# Designing a minibinder for a bacterial WGR domain-containing protein

Target sequence: MARVHVIDSVFKEYPSKWKLCFQWCLYDYENGKSDKGFRFIWKTPEGKLQAARGQARIPDIDAIHELTEQAKKAGWAYKGDEKTI

Starting binder: EERLIFSFREGGRLYVYELPEEEFEDPFRFFLDNRDPDDDDGFDVGIFEREIDGEDRVVILIANRDRIRAYAQRREEFDFDLILEVVRRFLEER

The two are predicted to dock like this:
């Protein structure tokens, strides 16, 4: 079973206290292989990660723009491509 | 049996790939297993690397209850603005 390790995370908090997170991840597979990647995921007001459900799914394109800009400012990059992400 | 269909554009050419469900690997399997099938308006986005045609590419998977789409770009040409563009295209298909 694969596990997801969060390398870094940026978020946008809504008035409901839910957070839409954009995360830089390492997908760690059971076969000794791994991939780096990114995901969008909700975090509850209590701080638990949750699949996009109920409250503010990703219908707001501006949120994606805001979060990707935060990722750029935080210096997120794929290996070998650091000047263009 | 479910199949995942990739598509992307490079130099004006559309590349189309098809994988049957039994050939799904992580992270495709992980992404599919973590979709939210109960959210009519929601969608999920997963982004990961994959070697396609001998090149490292960044794959952007977008899925909702009804659809899954894949977009791929060469790793050296990937930037985060592409994520916004492909999400917009996905939402506008309906």
């Amino acid at each position: 079973m694969a596990r997801v390790h969060v390398i870094d995370s940026v978020f946008k908090e809504y008035p409901s206290k839910w957070k839409l997170c954009f995360q830089w991840c390492l997908y760690d597979y059971e076969n000794g292989k791994s991939d780096k990647g990114f995901r969008f995921i909700w975090k509850t007001p209590e701080g638990k990660l949750q699949a996009a459900r109920g409250q503010a799914r990703i219908p707001d394109i501006d949120a994606i723009h805001e979060l990707t800009e935060q990722a750029k400012k935080a210096g997120w990059a794929y290996k070998g491509d650091e000047k263009t992400i | 049996e479910e199949r995942l269909i990739f598509s992307f554009r490079e130099g004006g050419r559309l590349y189309v790939y098809e994988l049957p469900e039994e050939e799904f690997e992580d992270p495709f399997r992980f992404f599919l297993d973590n979709r939210d099938p109960d959210d009519d308006d929601g969608f999920d986005v997963g982004i990961f690397e994959r070697e396609i045609d001998g090149e490292d590419r960044v794959v952007i998977l977008i899925a909702n209850r009804d659809r899954i789409r894949a977009y791929a770009q060469r790793r050296e040409e990937f930037d985060f603005d592409l994520i916004l563009e492909v999400v917009r295209r996905f939402l506008e298909e309906r």

All structures and binding effects described here are model predictions, not experimental findings.

## Design 1

The binder takes D to P at position 38 and V to L at position 45, and predicted affinity stays level. Leucine rests on target F40 as valine did. P38 gains contact with target R57 while binder D39 stops packing there, perhaps an even trade. The starting binder remains the reference.

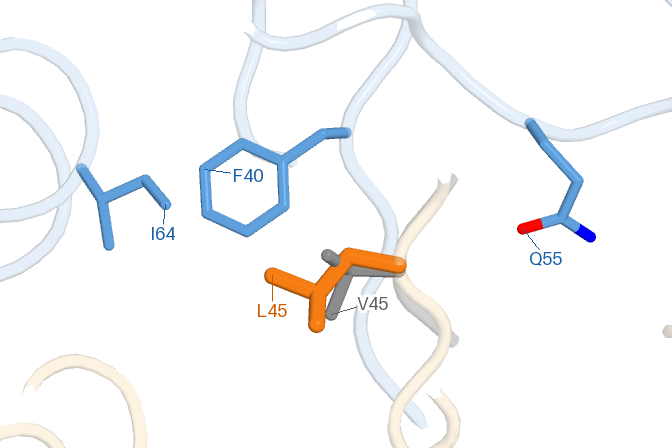
V to L at position 45 near target F40, Q55 and I64, with the old side chain gray, the new one orange and target residues blue. These views use one predicted model apiece and draw its polar contacts as dashes; a bond that most other predictions lack is treated as absent in the text.

## Design 2

Predicted affinity after F to I at position 43 and F to N at position 78 is reduced. Both rings covered nonpolar surface, F43 on target I58 and I64, and F78 on target Y78. The variant cannot be placed reliably, so either loss could be responsible.

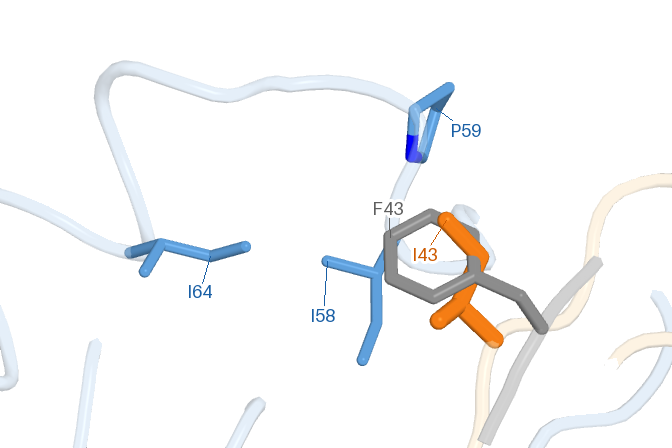
F to I at position 43, overlaid on the earlier pose, with target I58, P59 and I64.

## Design 3

Against the reference, I to A at position 47 with F to L at position 48 lowers predicted affinity sharply. I47 packed against target F22 and F38 and made a backbone hydrogen bond with F38, whereas F48 only grazed target K36 and G37. A cavity left by alanine is plausible, but the pose is uncertain and neither substitution is isolated.

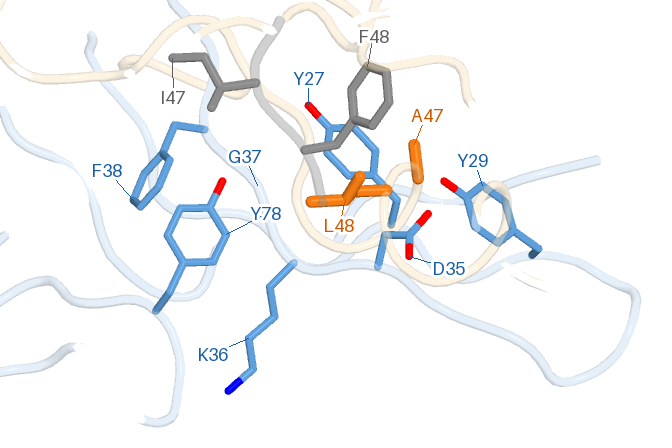
I to A at position 47 and F to L at position 48, overlaid on the earlier pose, with target Y27, Y29, D35, K36, G37, F38 and Y78.

## Design 4

Combining V to Y at position 45 with F to V at position 80 is predicted to hurt binding. F80, on the binder's second helix, sat among target F22, F38, T68, A71, K72 and W76. Valine may underfill that pocket, or tyrosine may crowd target F40; no dependable pose emerges to decide.

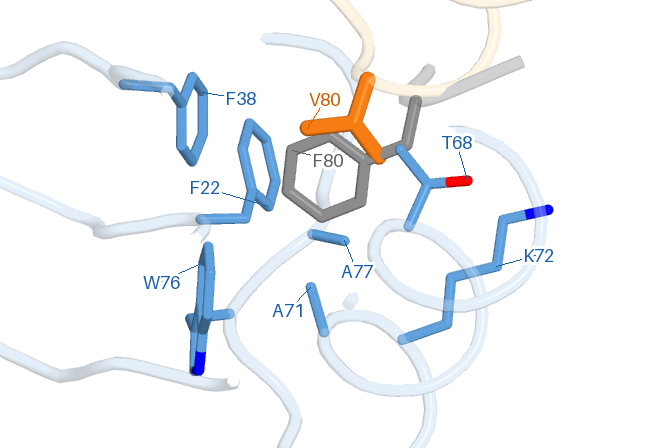
F to V at position 80, with target F22, F38, T68, A71, K72, W76 and A77.

## Design 5

The model suggests that F to M at position 43 with F to Y at position 80 loosens binding. Methionine gives up a rigid ring beside target I58 and I64, and tyrosine would bring a hydroxyl into a largely nonpolar pocket. Either could matter, and the binder's placement is again uncertain.

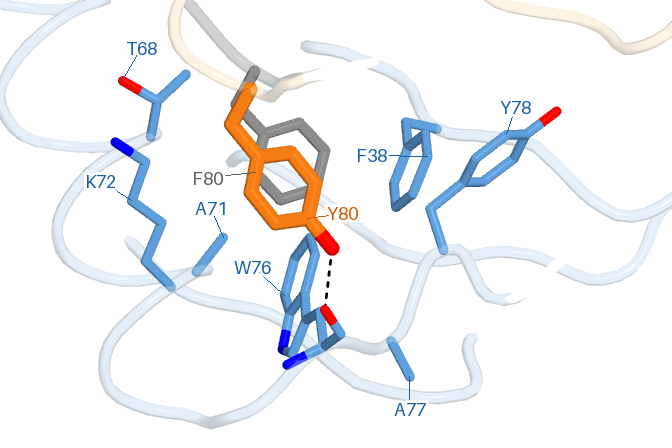
F to Y at position 80, with target F38, T68, A71, K72, W76, A77 and Y78.

## Design 6

F to W at position 48 registers no real change in computed affinity. The larger ring only brushes target G37, and binder F30 loses its packing on target Y27. Extra bulk apparently buys nothing here, and the reference stands.

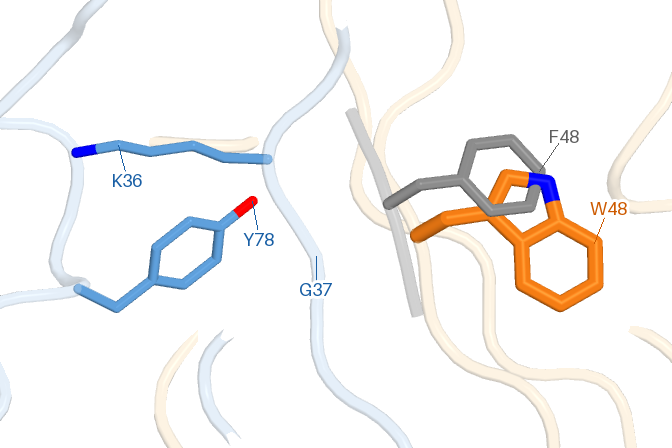
F to W at position 48, with target K36, G37 and Y78.

## Design 7

Predicted affinity after L to I at position 61 and N to D at position 64 is essentially unchanged. Both lie on the binder's fourth strand, and neither holds a steady target contact before or after.

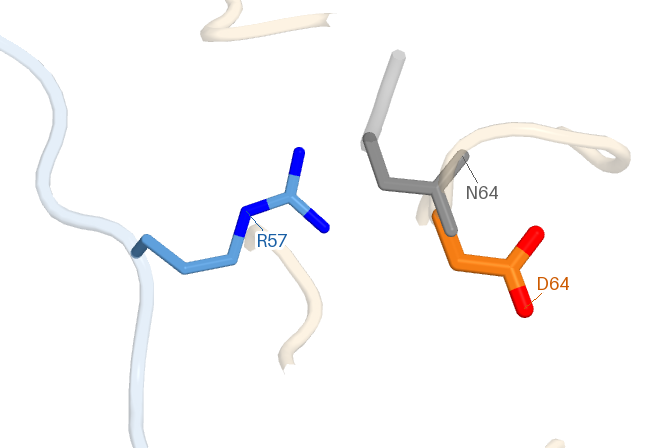
N to D at position 64, with target R57.

## Design 8

Relative to the reference, E to A at position 49 with I to R at position 83 greatly lowers predicted affinity. E49 lay against target Y78, and I83 against target T68. Alanine removes contact area and arginine may bury a charge, but with no trustworthy pose these remain guesses.

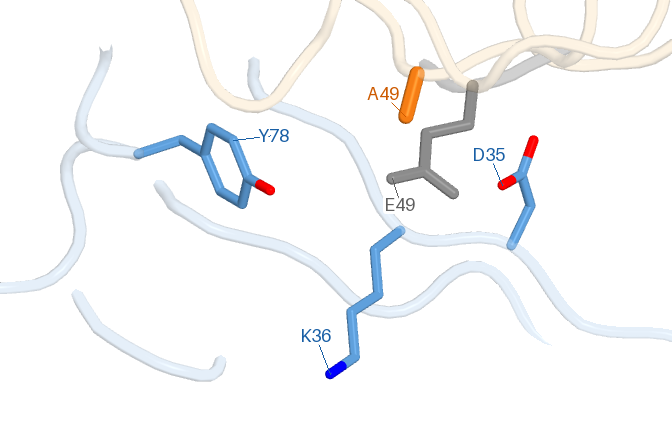
E to A at position 49, with target D35, K36 and Y78.

## Design 9

F to H at position 48 is predicted to benefit binding. Where phenylalanine merely skimmed the target, histidine packs on target Y27 and hydrogen-bonds to Y29. Neighboring binder E49 also gains a backbone hydrogen bond with target K36. A small ring with polar atoms seems to seat this strand better, and the design becomes the reference.

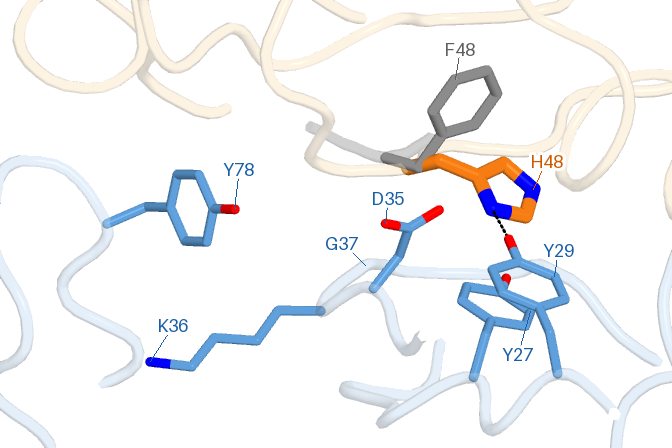
F to H at position 48, with target Y27, Y29, D35, K36, G37 and Y78.

## Design 10

Modeling suggests that F to K at position 43 loosens binding greatly. In the reference, F43 packs on target I58 and I64 and shares a backbone hydrogen bond with I58. The variant has no reliable pose, but this lone substitution shows that the position matters: a charged, flexible chain probably covers those isoleucines poorly.

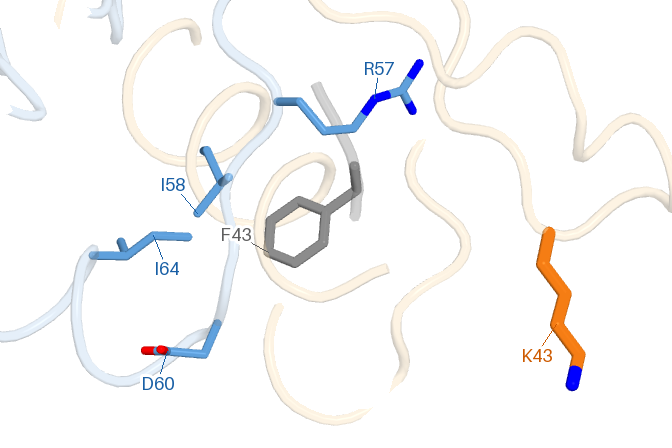
F to K at position 43, overlaid on the earlier pose, with target R57, I58, D60 and I64.

## Design 11

E to F at position 49 brings a large rise in computed affinity. Glutamate packed on target K36 and Y78 and hydrogen-bonded to Y78. Phenylalanine keeps the backbone bond to K36 and lies against target G37, F38 and I85, suggesting that this site prefers a nonpolar ring.

Nearby, binder F78 moves from target Y78 to F38, and binder R75 reaches the backbone of target G80. Binder V58 and F80 lose contact with target Y78 and W76, respectively. This is the new reference.

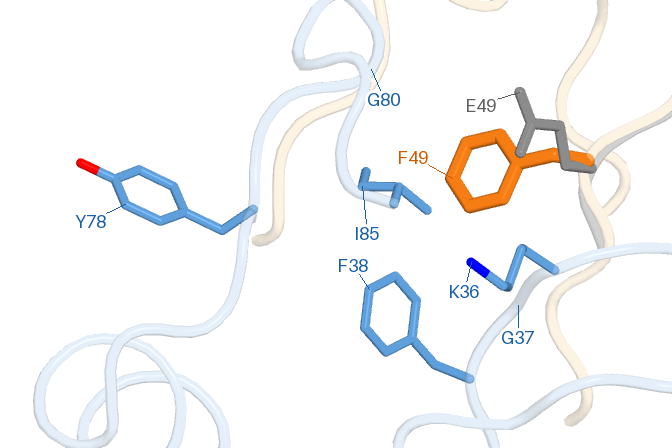
E to F at position 49, with target K36, G37, F38, Y78, G80 and I85.

## Design 12

Predicted affinity after D to S at position 38 and D to Q at position 44 is improved. Neither aspartate engaged the target much. Now S38 hydrogen-bonds to target R57, and the longer Q44 packs on target Q55 and bonds to its backbone. Binder N34 also engages Q55, and binder D36 packs on target R53. The credit cannot be divided, and both substitutions enter the reference.

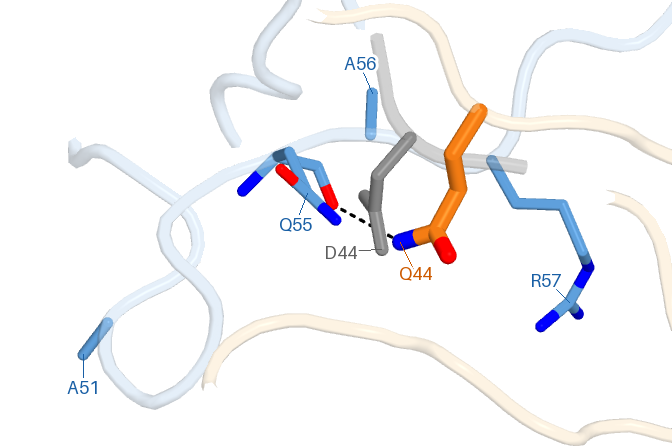
D to Q at position 44, with target A51, Q55, A56 and R57.

## Design 13

Against this reference, H to F at position 48 lowers predicted affinity. The restored phenylalanine still packs on target Y27 but loses both the packing and the hydrogen bond with Y29, and binder D36 stops packing on target R53. This supports a role for histidine's polar ring, and H48 stays.

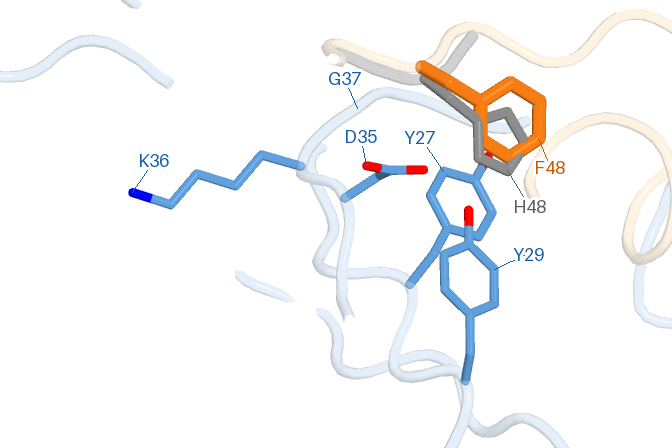
H to F at position 48, with target Y27, Y29, D35, K36 and G37.

## Design 14

R to F at binder position 57 is predicted to be strongly detrimental. Neither side chain makes steady contact with the target, yet binder F49 loses its packing on target I85, and binder R50 its packing on target D35. The effect may pass through the binder's sheet; the contacts do not explain its size.

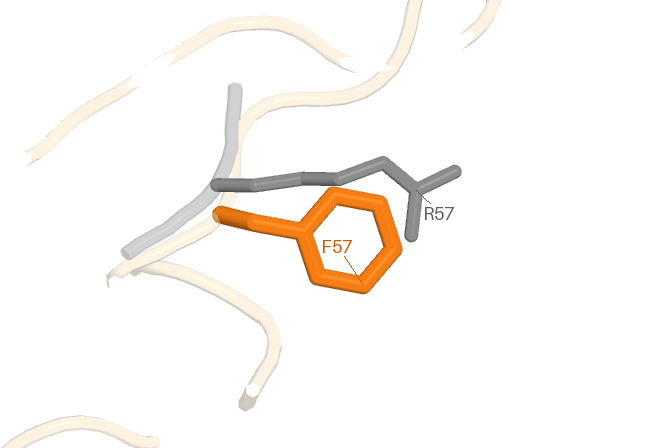
R to F at binder position 57, with no target residue near enough to be drawn.

## Design 15

The modeled complex suggests that F to E at position 30 with D to G at position 40 weakens binding. F30, on the first helix, spanned target A2, V4, Y27 and Y29; glutamate keeps only A2, adding a hydrogen bond to its backbone. Glycine forfeits the salt bridge from D40 to target R57. Both losses could contribute.

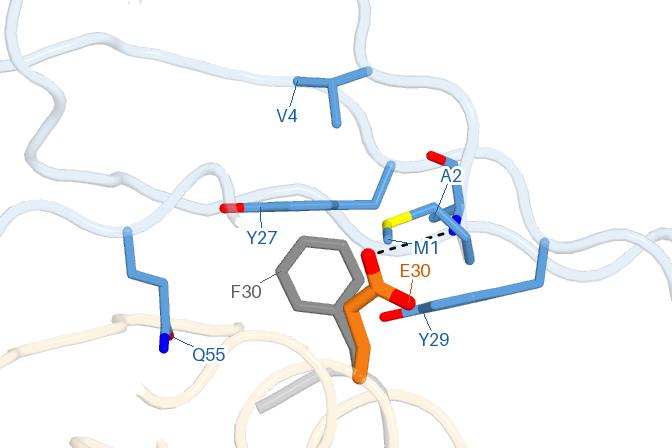
F to E at position 30, with target M1, A2, V4, Y27, Y29 and Q55.

## Design 16

F to I at position 30 sends computed affinity down. Isoleucine leaves the patch that phenylalanine covered and touches target R53 instead, while binder D26 loses target Y29 and N31. Nonpolar character alone seems insufficient, and the ring's broad face probably holds this helix in place.

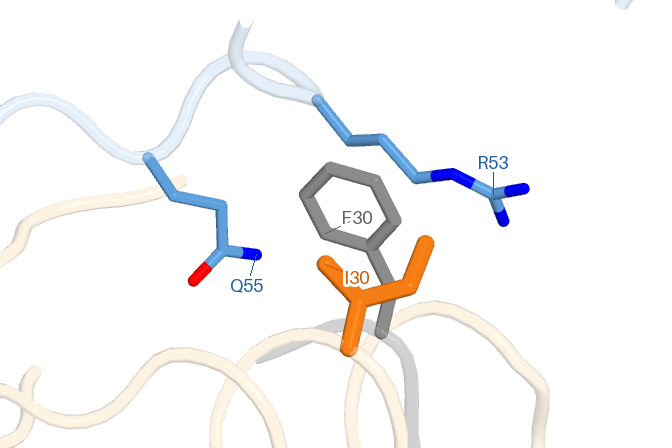
F to I at position 30, with the old binder overlaid on the new pose, near target R53 and Q55.

## Design 17

Predicted affinity after D to E at position 36 and F to M at position 78 is much reduced. D36 formed salt bridges with target R53 and R57, and the longer glutamate keeps only R53. Methionine retains phenylalanine's contacts with target F38 and Y78. Binder F30 also loses target V4 and Y27, and binder D26 its bond to target N31. The missing bridge is a suspect, but the substitutions are not separated.

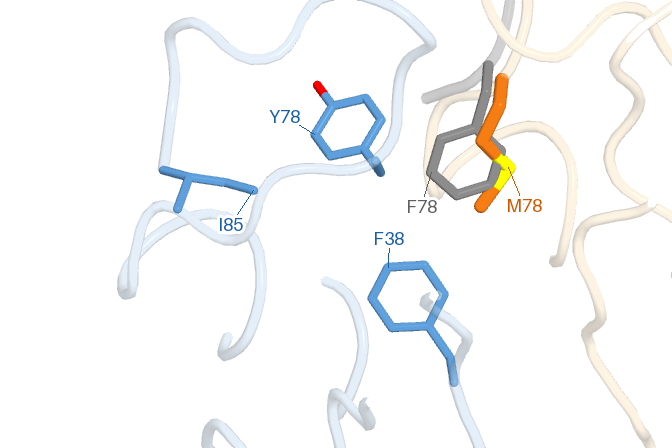
F to M at position 78, with target F38, Y78 and I85.

## What this target wants from a binder

Design 12 is the best overall, with a confidently modeled interface and predicted binding far better than at the start. It carries S38, Q44, H48 and F49.

Final binder: EERLIFSFREGGRLYVYELPEEEFEDPFRFFLDNRDPSDDDGFQVGIHFREIDGEDRVVILIANRDRIRAYAQRREEFDFDLILEVVRRFLEER

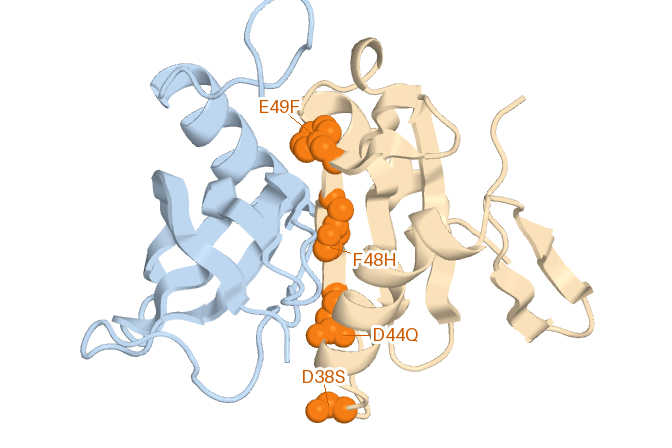
The final complex, with the target pale blue, the binder pale orange and side chains that differ from the start as orange spheres.

The predictions favor a binder strand that pairs with the target backbone, through I47 to target F38 and F49 to target K36. Along it, position 45 accepts valine or leucine, position 48 does best with histidine beside target Y27 and Y29, and position 49 with phenylalanine against target F38 and I85.

They also favor phenylalanine at position 30, over target V4, Y27 and Y29, and at position 43, over target I58 and I64. I47, F78 and F80 look worth keeping, although each was changed only alongside another residue.

Around target R53, Q55 and R57, the model prefers polar partners: aspartates at binder positions 36 and 40 for salt bridges, with S38 and Q44 for hydrogen bonds. It argues against lysine at position 43, isoleucine at position 30, and phenylalanine in place of binder R57, even though that residue has no steady target contact.